# An antibody Fv against a Bacillus NYN domain protein

## The starting interface

The starting design was an antibody Fv of 228 residues, modelled against one face of an NYN domain-containing protein from Bacillus sp. UMB0728. All structures and binding changes described here came from computation, not from experiments.

Target sequence, possibly a single domain of the protein: MGGFRMKKRAAILIDEMNAIKQIHKLGIEGINPWKVFFQTVEKIYINKPTDYRFYGAVISKSLDPERNRKRSRFFNRLSRDGIKVKEGFVVLDHKGALVEKGVDVQLSLDLLELSLKGFDEVIVFSADGDLVPAVHRAQRNGTIVKAILSKNVPAGHLSEAVDEIIRLEDVISHIPSDHKSVRQKKIPNNYKECGVA

Starting Fv: VH: QVQLVQSGAEVKKPGASVKLSCKASGYTFTSYHMNWVRQAPGQGLEWIGRINPKTGFKSYAQKFQGRATLTADESTSTAYMELSSLRSEDTAVYFCARTEKGDYTFFIAYWGQGTLVTVSS VL: DIQMTQSPSSLSASVGDRVTITCRASQSIIERLNWYQQKPGKAPKLLIYAANSLASGVPSRFSGSGSGTDFTLTISSLQPEDFATYYCQQSLTVYRTFGQGTKVEIK

Predicted structure:
């Protein structure tokens, strides 16, 4: 079954944890609301009907009921803004630290699924090289794949696999200042490449 | 040192097809996109299309959609461009050119020497 | 497709002259604009990428400026080897397009 599909569609997939790490290195605490970020990317780089997808984890009520409540409220606000929220979960590792699970897998599966549905292009806000197999599969299905990446992120396998790169700094520069909160301490500007090219 | 060495000049009659080759060396062939660009005598540059040699994904300028076919052979590090239903206005020098990455932008940087295709009756 | 329009189509200049070539995009391409030099019988050579970034080995007399829809290539002091045709090219979309070219000739 594949008789009818939406013509000229795009999607933006944001890995919350990866995205926040990159944004912090630019001296920005956060973007509020996230809808403004999605709309900025769509307006400048896509200019066609675009699905907005946000990938983040939620801690269970049994582990932390207050954090669960806050995360659920945040995710509900994203949904009201028309953003499809894809939830992972949080577990304790062997040292008792909280670790996100399920986010990378869901994003990879969605990238493949969107390509099978005939999406023209998918933009991924992540620097995770583990996405490369999904990127290649989407490309083989005829989908253009782009990544949002900061210059402060070492060049890696994902940057080599995508069809184009959208510089995070360029997107941020088009977001009004009242939607960006400034970090109290500057992020060091001395990271090094991780042995790629 | 990146090198792109193209096949020799071709003379064709209208209605025929031509298949040009571009052999790459000095880099990992599947890590960079390959473009094809042509230039008719006395005219400007015209982008034909681009292929990702890793995945086989192709993009064509609308003018060439349905007539041009881009392929790549990883085992020989060779890109190919086939143009069908040739006409006299297809007479041009055809270049292969590799995409480069810099400052997180993609641009065409390394060019082959060009192949002249002449279409005459 | 994004159309790229260069001005002028040709110009005559003397060695030592300051030369300015403009390029206009049919829609905003941000800074995704490249400049190429081509001499007769040769493949194009990259001069500038991302509007104002000088390619490796290109003399500092070449500079680029602009963003959005309007871009400029400047040669601060024209040299004998700079008589050539210059092309702009947008790289915002995967469907690259070139300007029609500007021929710089000896006066």
């Amino acid at each position: 079954m594949g008789g009818f599909r939406m013509k000229k569609r795009a999607a933006i997939l944001i890995d919350e944890m990866n995205a926040i790490k990159q944004i912090h290195k630019l001296g920005i605490e956060g973007i509020n609301p996230w809808k403004v970020f999605f709309q900025t990317v769509e307006k400048i780089y896509i200019n066609k009907p675009t699905d907005y997808r946000f990938y983040g984890a939620v801690i269970s009520k049994s582990l932390d009921p207050e954090r669960n409540r806050k995360r659920s409220r945040f995710f509900n606000r994203l949904s009201r803004d028309g953003i499809k929220v894809k939830e992972g979960f949080v577990v304790l590792d062997h040292k008792g630290a909280l670790v996100e699970k399920g986010v990378d897998v869901q994003l990879s599966l969605d990238l493949l699924e969107l390509s099978l549905k005939g999406f023209d292009e998918v933009i991924v806000f992540s620097a995770d090289g583990d996405l490369v197999p999904a990127v290649h599969r989407a490309q083989r299905n005829g989908t253009i794949v782009k990544a949002i990446l900061s210059k402060n992120v070492p060049a890696g396998h994902l940057s080599e696999a995508v069809d184009e790169i959208i510089r995070l700094e360029d997107v941020i520069s088009h977001i009004p200042s009242d939607h960006k909160s400034v970090r109290q301490k500057k992020i060091p500007n001395n990271y090094k490449e991780c042995g790629v090219a | 040192q990146v090198q792109l060495v193209q096949s020799g000049a071709e003379v064709k009659k209208p209605g025929a097809s031509v298949k040009l080759s571009c052999k790459a060396s000095g880099y990992t062939f599947t890590s960079y996109h390959m473009n094809w660009v042509r230039q008719a005598p006395g005219q400007g540059l015209e982008w034909i299309g681009r292929i990702n040699p890793k995945t086989g994904f192709k993009s064509y300028a609308q003018k060439f959609q349905g007539r041009a076919t881009l392929t790549a052979d990883e085992s020989t590090s060779t890109a190919y461009m086939e143009l069908s239903s040739l006409r006299s206005e297809d007479t041009a020098v055809y270049f292969c050119a590799r995409t480069e990455k810099g400052d997180y932008t993609f641009f065409i940087a390394y060019w082959g020497q060009g192949t002249l295709v002449t279409v005459s009756s | 497709d994004i159309q790229m329009t260069q001005s002028p189509s040709s110009l005559s200049a003397s060695v030592g002259d300051r030369v300015t070539i403009t390029c206009r995009a049919s829609q905003s391409i941000i800074e995704r604009l490249n400049w190429y030099q081509q001499k007769p019988g040769k493949a194009p050579k990259l001069l500038i990428y991302a509007a104002n970034s000088l390619a490796s080995g290109v003399p500092s007399r070449f500079s680029g400026s602009g963003s959005g829809t309007d871009f400029t290539l400047t040669i601060s002091s024209l040299q004998p080897e700079d008589f050539a045709t210059y092309y702009c090219q947008q790289s915002l979309t995967v469907y690259r397009t070139f300007g029609q070219g500007t021929k710089v000739e000896i006066k």

Numbering is sequential along each chain rather than by an antibody scheme. Binder residues carry VH or VL, and all others belong to the target.

CDR-H3 lay along the target strand containing E164, I165 and R167, while CDR-H2 met the helix bearing H136, Q139 and R140. VL reached I44 and Y45, and both VH R50 and VL R96 formed salt bridges with E164.

## CDR-H2 and CDR-H3

The first candidate combined VH K54→E, VH Y104→L and VL I30→L. The lysine had touched H136 and R140, and the isoleucine I44 and Y45. The tyrosine had rested against L149, I165 and R167, hydrogen-bonding to the V153 backbone. The calculation disfavored this candidate. VH E54 and VL L30 kept the old contacts, while VH L104 added S150 and K151 but lost the hydrogen bond. Poorer filling of that site may have contributed, though no substitution was isolated.

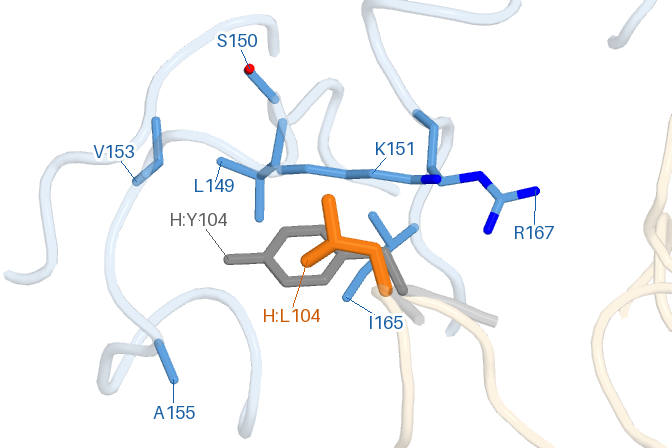
VH Y104→L near L149, V153, I165 and R167, with the old side chain gray, the new one orange and target residues blue, as in all close-ups. Dashes in these pictures mark polar contacts in a single prediction; the text counts only contacts that most of the models share.

Next, VH F57→N replaced a ring lying against Q139, G142 and I144, and VH Y104→E replaced the same tyrosine. The result was a large predicted loss. The model could not place the Fv reliably, so contacts offered no explanation, although a carboxylate would be expected to sit poorly beside L149 and I165.

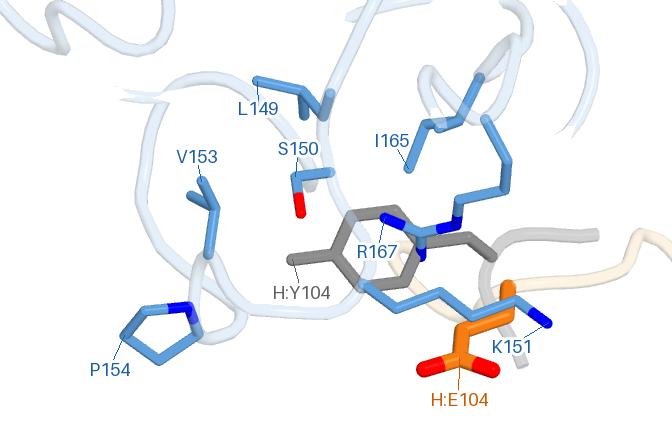
VH Y104→E near L149, V153, I165 and R167.

VH F57→G, on its own, removed the side chain facing Q139, G142 and I144. This candidate was far superior by the score and became the running best. Glycine only grazed Q139, but VH R50 switched its salt bridge from E164 to D163, VH K101 paired with E160, and VL I30 reached D170. Removing the ring probably let the Fv settle more comfortably.

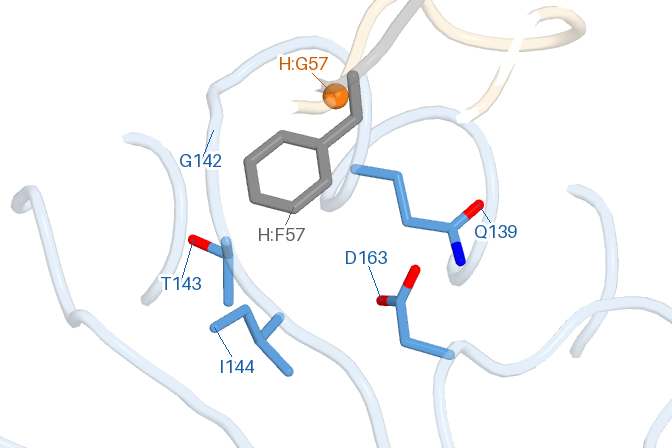
VH F57→G near Q139, G142 and I144.

## Around the acidic stretch from E160 to E164

VH F106→K replaced a ring that covered D163, E164 and I165. A predicted loss followed. Lysine hydrogen-bonded to the backbone of S159 and V162, but VH D103 lost its salt bridges with K151 and R167, and VH Y104 left L149. In this version of the loop, the new bonds apparently did not repay the disturbance.

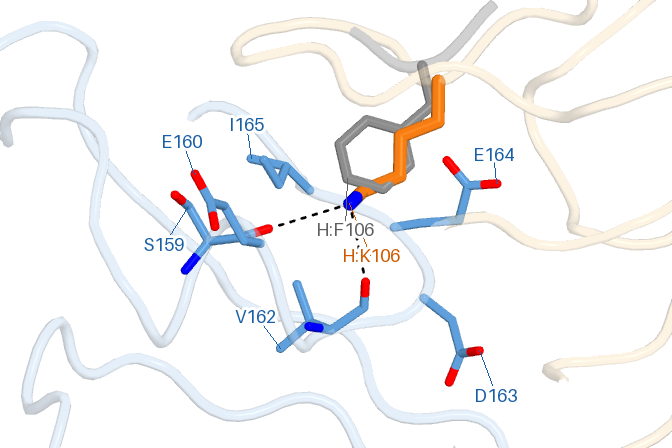
VH F106→K near S159, V162, D163, E164 and I165.

The next candidate carried VH H33→Q and VH R50→M, both at residues contacting D163, with VH Y104→N at the site lined by L149 and I165. It was strongly disfavored by the calculation. The pose shifted, and the asparagine bonded to I165, R167 and D170 instead. VH Q33 hydrogen-bonded to D163, but methionine could not replace the salt bridge. Losing a charge pair and a ring together plausibly loosened the fit.

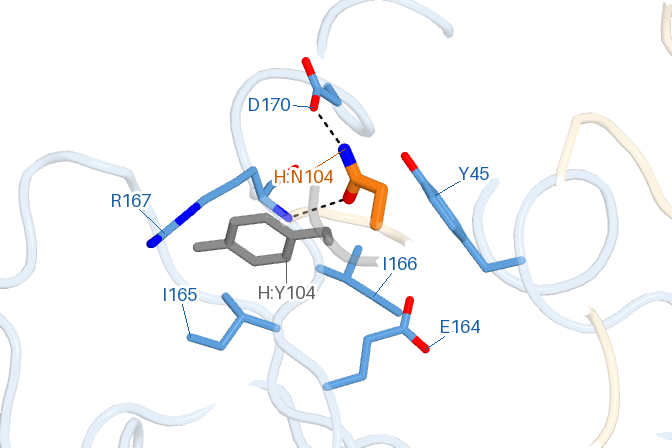
VH Y104→N near I165, R167 and D170, with the old binder laid onto the new pose.

VH G57→A added a methyl group where glycine had skimmed Q139, while VH F106→K again replaced the ring over D163 to I165. The predicted loss was large. Alanine contacted Q139, and the lysine made the same backbone bonds, with the same losses in CDR-H3. Since the lysine alone had cost less, even a small side chain at VH 57 seemed unwelcome.

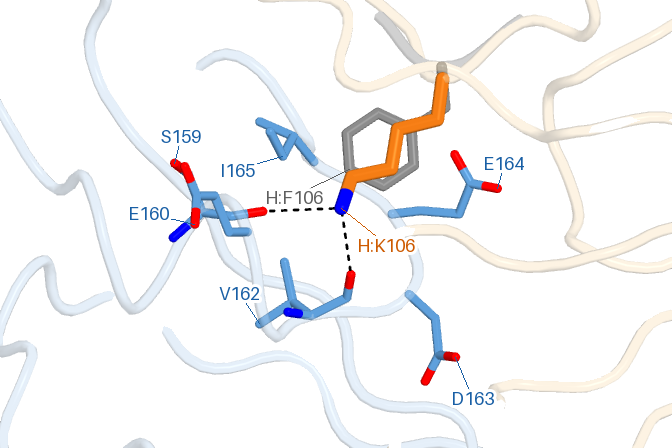
VH F106→K near S159, V162, D163 and I165.

VH F106→K was then paired with VL L92→F, whose leucine had touched Y45. This candidate was far inferior by the score. Phenylalanine reached both I44 and Y45, but VL I30 lost I44, and the VH D103 salt bridges again disappeared. In this setting the larger ring seemed to add a cost, perhaps by displacing its neighbor.

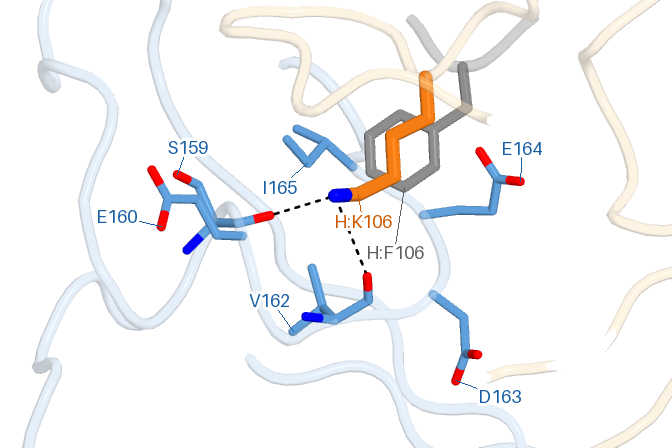
VH F106→K near V162, D163, E164 and I165.

## The tips of the VH loops

VH T55→M altered a contact with H136 and Q139, and VH D103→E lengthened the acid paired with K151 and R167. The calculation strongly disfavored the pair. No dependable binding pose emerged, leaving unclear whether either longer side chain crowded the interface.

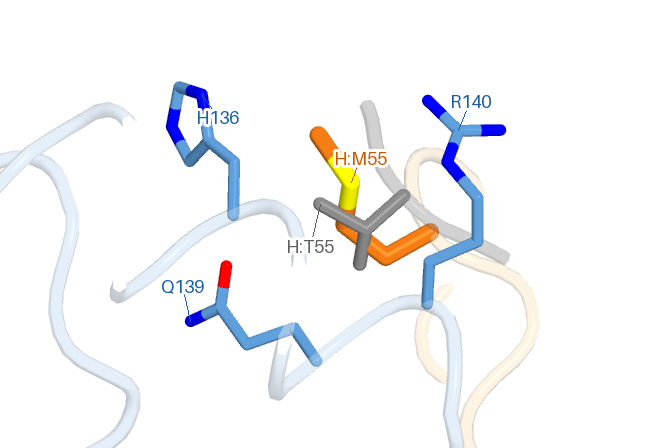
VH T55→M near H136, Q139 and R140.

VH K101→L removed the salt bridge with E160, and VH G102→K changed a residue with no lasting target contact. Together they gave a predicted gain and became the running best. Leucine lay against S159 and E160, while the new lysine still had no steady partner. VH Y104 gained a hydrogen bond to the A155 backbone, and VH D103 lost both salt bridges. The loop may have found a better seat, making those bridges dispensable.

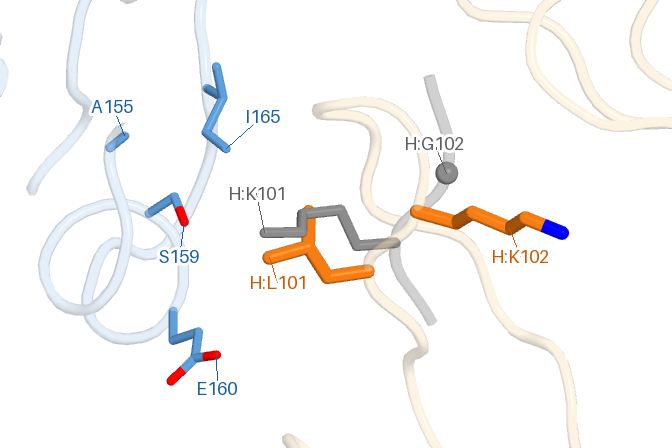
VH K101→L and VH G102→K near A155, S159, E160 and I165.

## Where VH and VL share the target

VH Y104→F removed the hydroxyl from a residue bonded to the V153 and A155 backbone. It came with VL R32→N, at a hydrogen bond to the I165 backbone, and VL L92→I, beside Y45. The score was essentially unchanged, so the running best stood. Those hydrogen bonds vanished, but phenylalanine kept L149 and I165, and isoleucine kept Y45. The ring at VH 104 may therefore have mattered more than its hydroxyl.

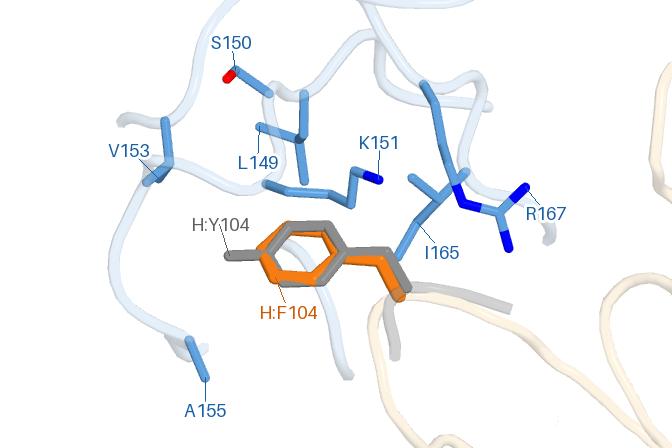
VH Y104→F near L149, V153, A155 and I165.

VH T55→S trimmed a residue touching H136, Q139 and R140, and VL Y95→Q replaced one that brushed I144. The calculation showed no clear preference, and neither was kept. Serine hydrogen-bonded to Q139 and, through the backbone, to R140, while glutamine had no steady contact. Either small hydroxyl residue appeared adequate at VH 55.

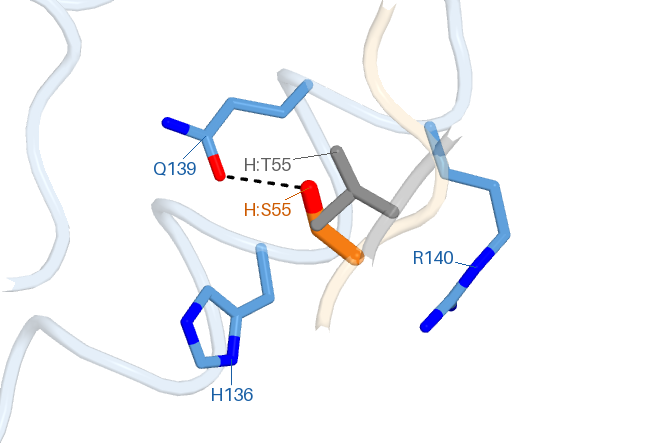
VH T55→S near H136, Q139 and R140.

VL R96→K changed a salt-bridge partner of E164. It brought neither a predicted gain nor a loss, and arginine stayed. Lysine preserved the bridge, suggesting that charge counted for more than shape here.

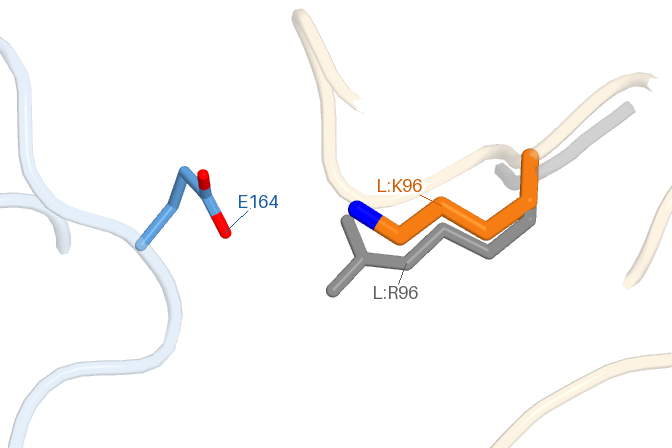
VL R96→K near E164.

Another candidate joined VH F106→K, over D163 to I165, with VL L92→F, beside Y45, and VL E31→D, which shortened an acid in marginal contact with R167. It was favored by the calculation and became the running best. Lysine bonded to the backbone of S159, E160 and V162, and phenylalanine covered I44 and Y45. Aspartate formed a salt bridge with R167, despite lying near the like-charged D170.

The lysine and phenylalanine had scored poorly together before. Now, however, the VH D103 bridges were already gone, and VL D31 gave R167 a partner. Either the altered CDR-H3 or the aspartate could explain the reversal.

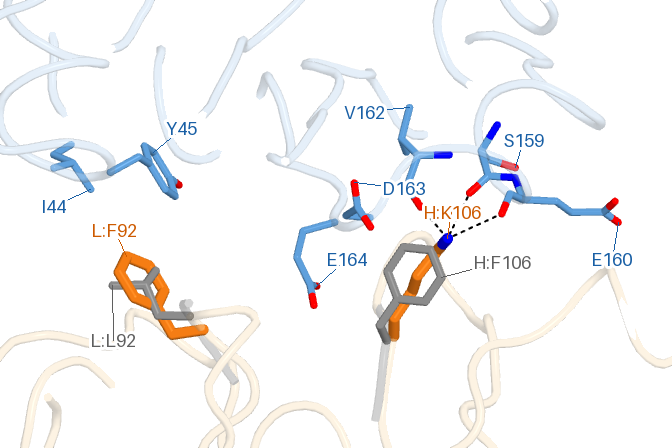
VH F106→K and VL L92→F near I44, Y45, S159, E160 and V162.

## The rim and the VL loops

VH R50→H changed the salt-bridge partner of D163, while VH K54→Q and VH T55→E changed residues against H136 and R140. The candidate was inferior by the score. Histidine offered D163 only a hydrogen bond, and glutamine lost the backbone bond to R140. Glutamate paired with R140 but gave up H136 and Q139. The new salt bridge seemingly did not offset these losses.

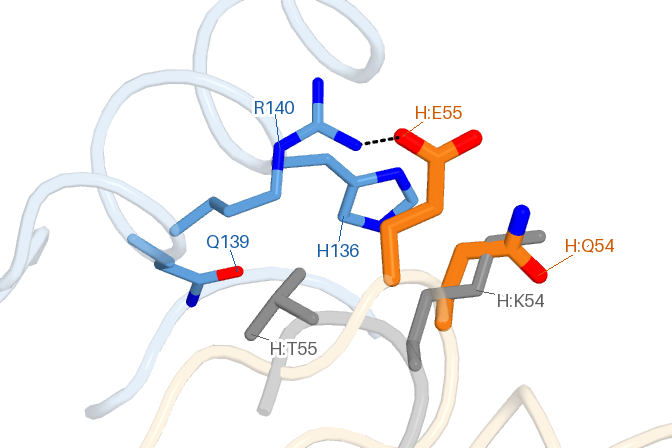
VH T55→E and VH K54→Q near H136, Q139 and R140.

VH S31→M enlarged a residue at the edge of E160, and VL F92→R replaced the ring against I44 and Y45. A large predicted loss resulted. Methionine contacted E160, whereas arginine gave up the nonpolar contacts for a hydrogen bond to the I44 backbone. Placing a charge at this hydrophobic patch was a likely cause, though it was not tested alone.

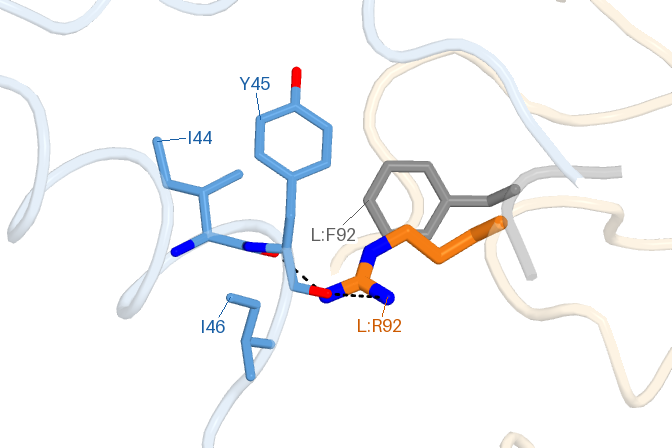
VL F92→R near I44, Y45 and I46.

VL A50→V enlarged a residue that scarcely reached R167. The calculation was indifferent, and alanine was retained. Valine made equally little contact, consistent with a peripheral position.

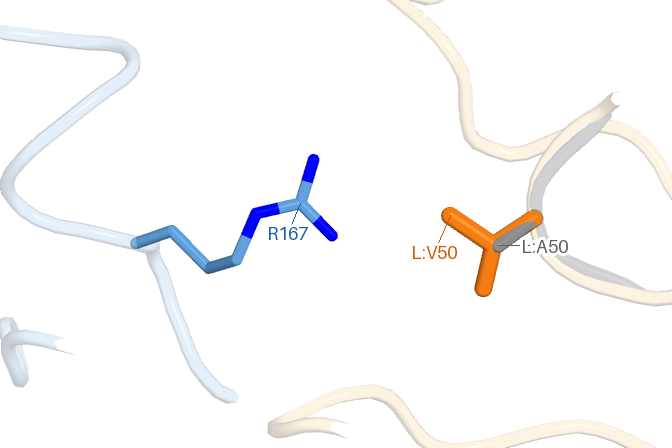
VL A50→V near R167.

VL R32→E reversed the charge of a residue bonded to D170 and the I165 backbone, and VL R96→N removed a salt-bridge partner of E164. The calculation strongly disfavored this combination. Glutamate paired with R167 but sat close to E164, which asparagine hardly reached, and VH R50 left D163 for E164. The acidic surface was probably left short of positive partners.

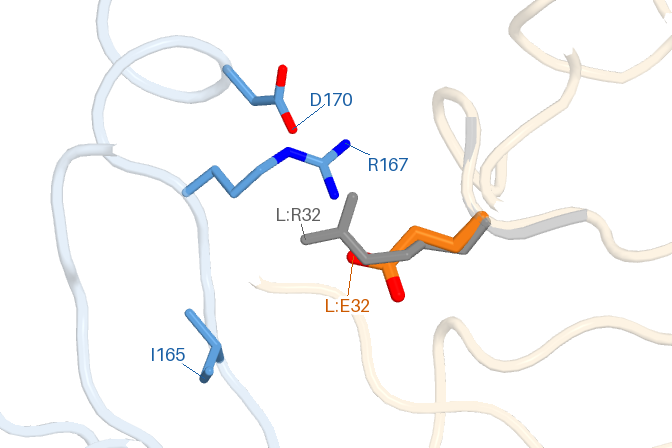
VL R32→E near I165, R167 and D170.

## What the target favors

The best design overall carried VH F57→G, VH K101→L, VH G102→K, VH F106→K, VL E31→D and VL L92→F. It was far superior to the start by the score, and its interface was predicted with confidence.

Final Fv: VH: QVQLVQSGAEVKKPGASVKLSCKASGYTFTSYHMNWVRQAPGQGLEWIGRINPKTGGKSYAQKFQGRATLTADESTSTAYMELSSLRSEDTAVYFCARTELKDYTKFIAYWGQGTLVTVSS VL: DIQMTQSPSSLSASVGDRVTITCRASQSIIDRLNWYQQKPGKAPKLLIYAANSLASGVPSRFSGSGSGTDFTLTISSLQPEDFATYYCQQSFTVYRTFGQGTKVEIK

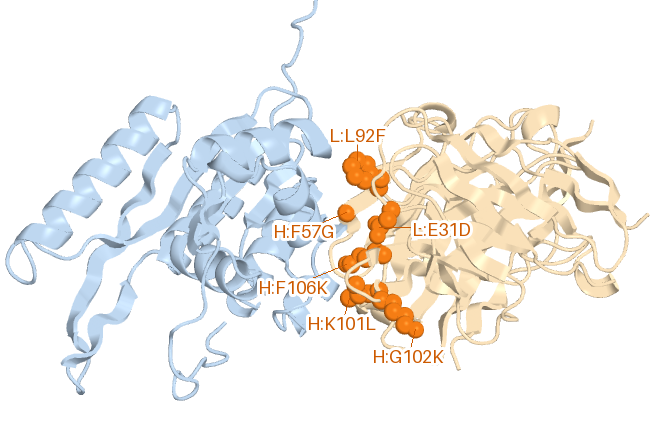
The whole final complex, with the target pale blue, the binder pale orange and side chains that differ from the start as orange spheres.

The predictions favor positive partners for the target's acids: arginine at VH 50 for D163, and arginine or lysine at VL 96 for E164. They also favor an aromatic ring at VH 104 against L149 and I165, and a hydrophobic residue at VL 92 against Y45. Most of these preferences were inferred from combined substitutions.

Beside the H136 to R140 helix, the models prefer glycine at VH 57, the clearest single gain, and accept threonine or serine at VH 55. Leucine at VH 101 was favored together with lysine at VH 102. Lysine at VH 106, bonding to the target backbone, was favored only alongside that pair, VL F92 and an aspartate at VL 31 facing R167.

The predictions argue against bulk at VH 57, nonaromatic residues at VH 104, a charge against I44 and Y45, and stripping positive groups from around D163 and E164.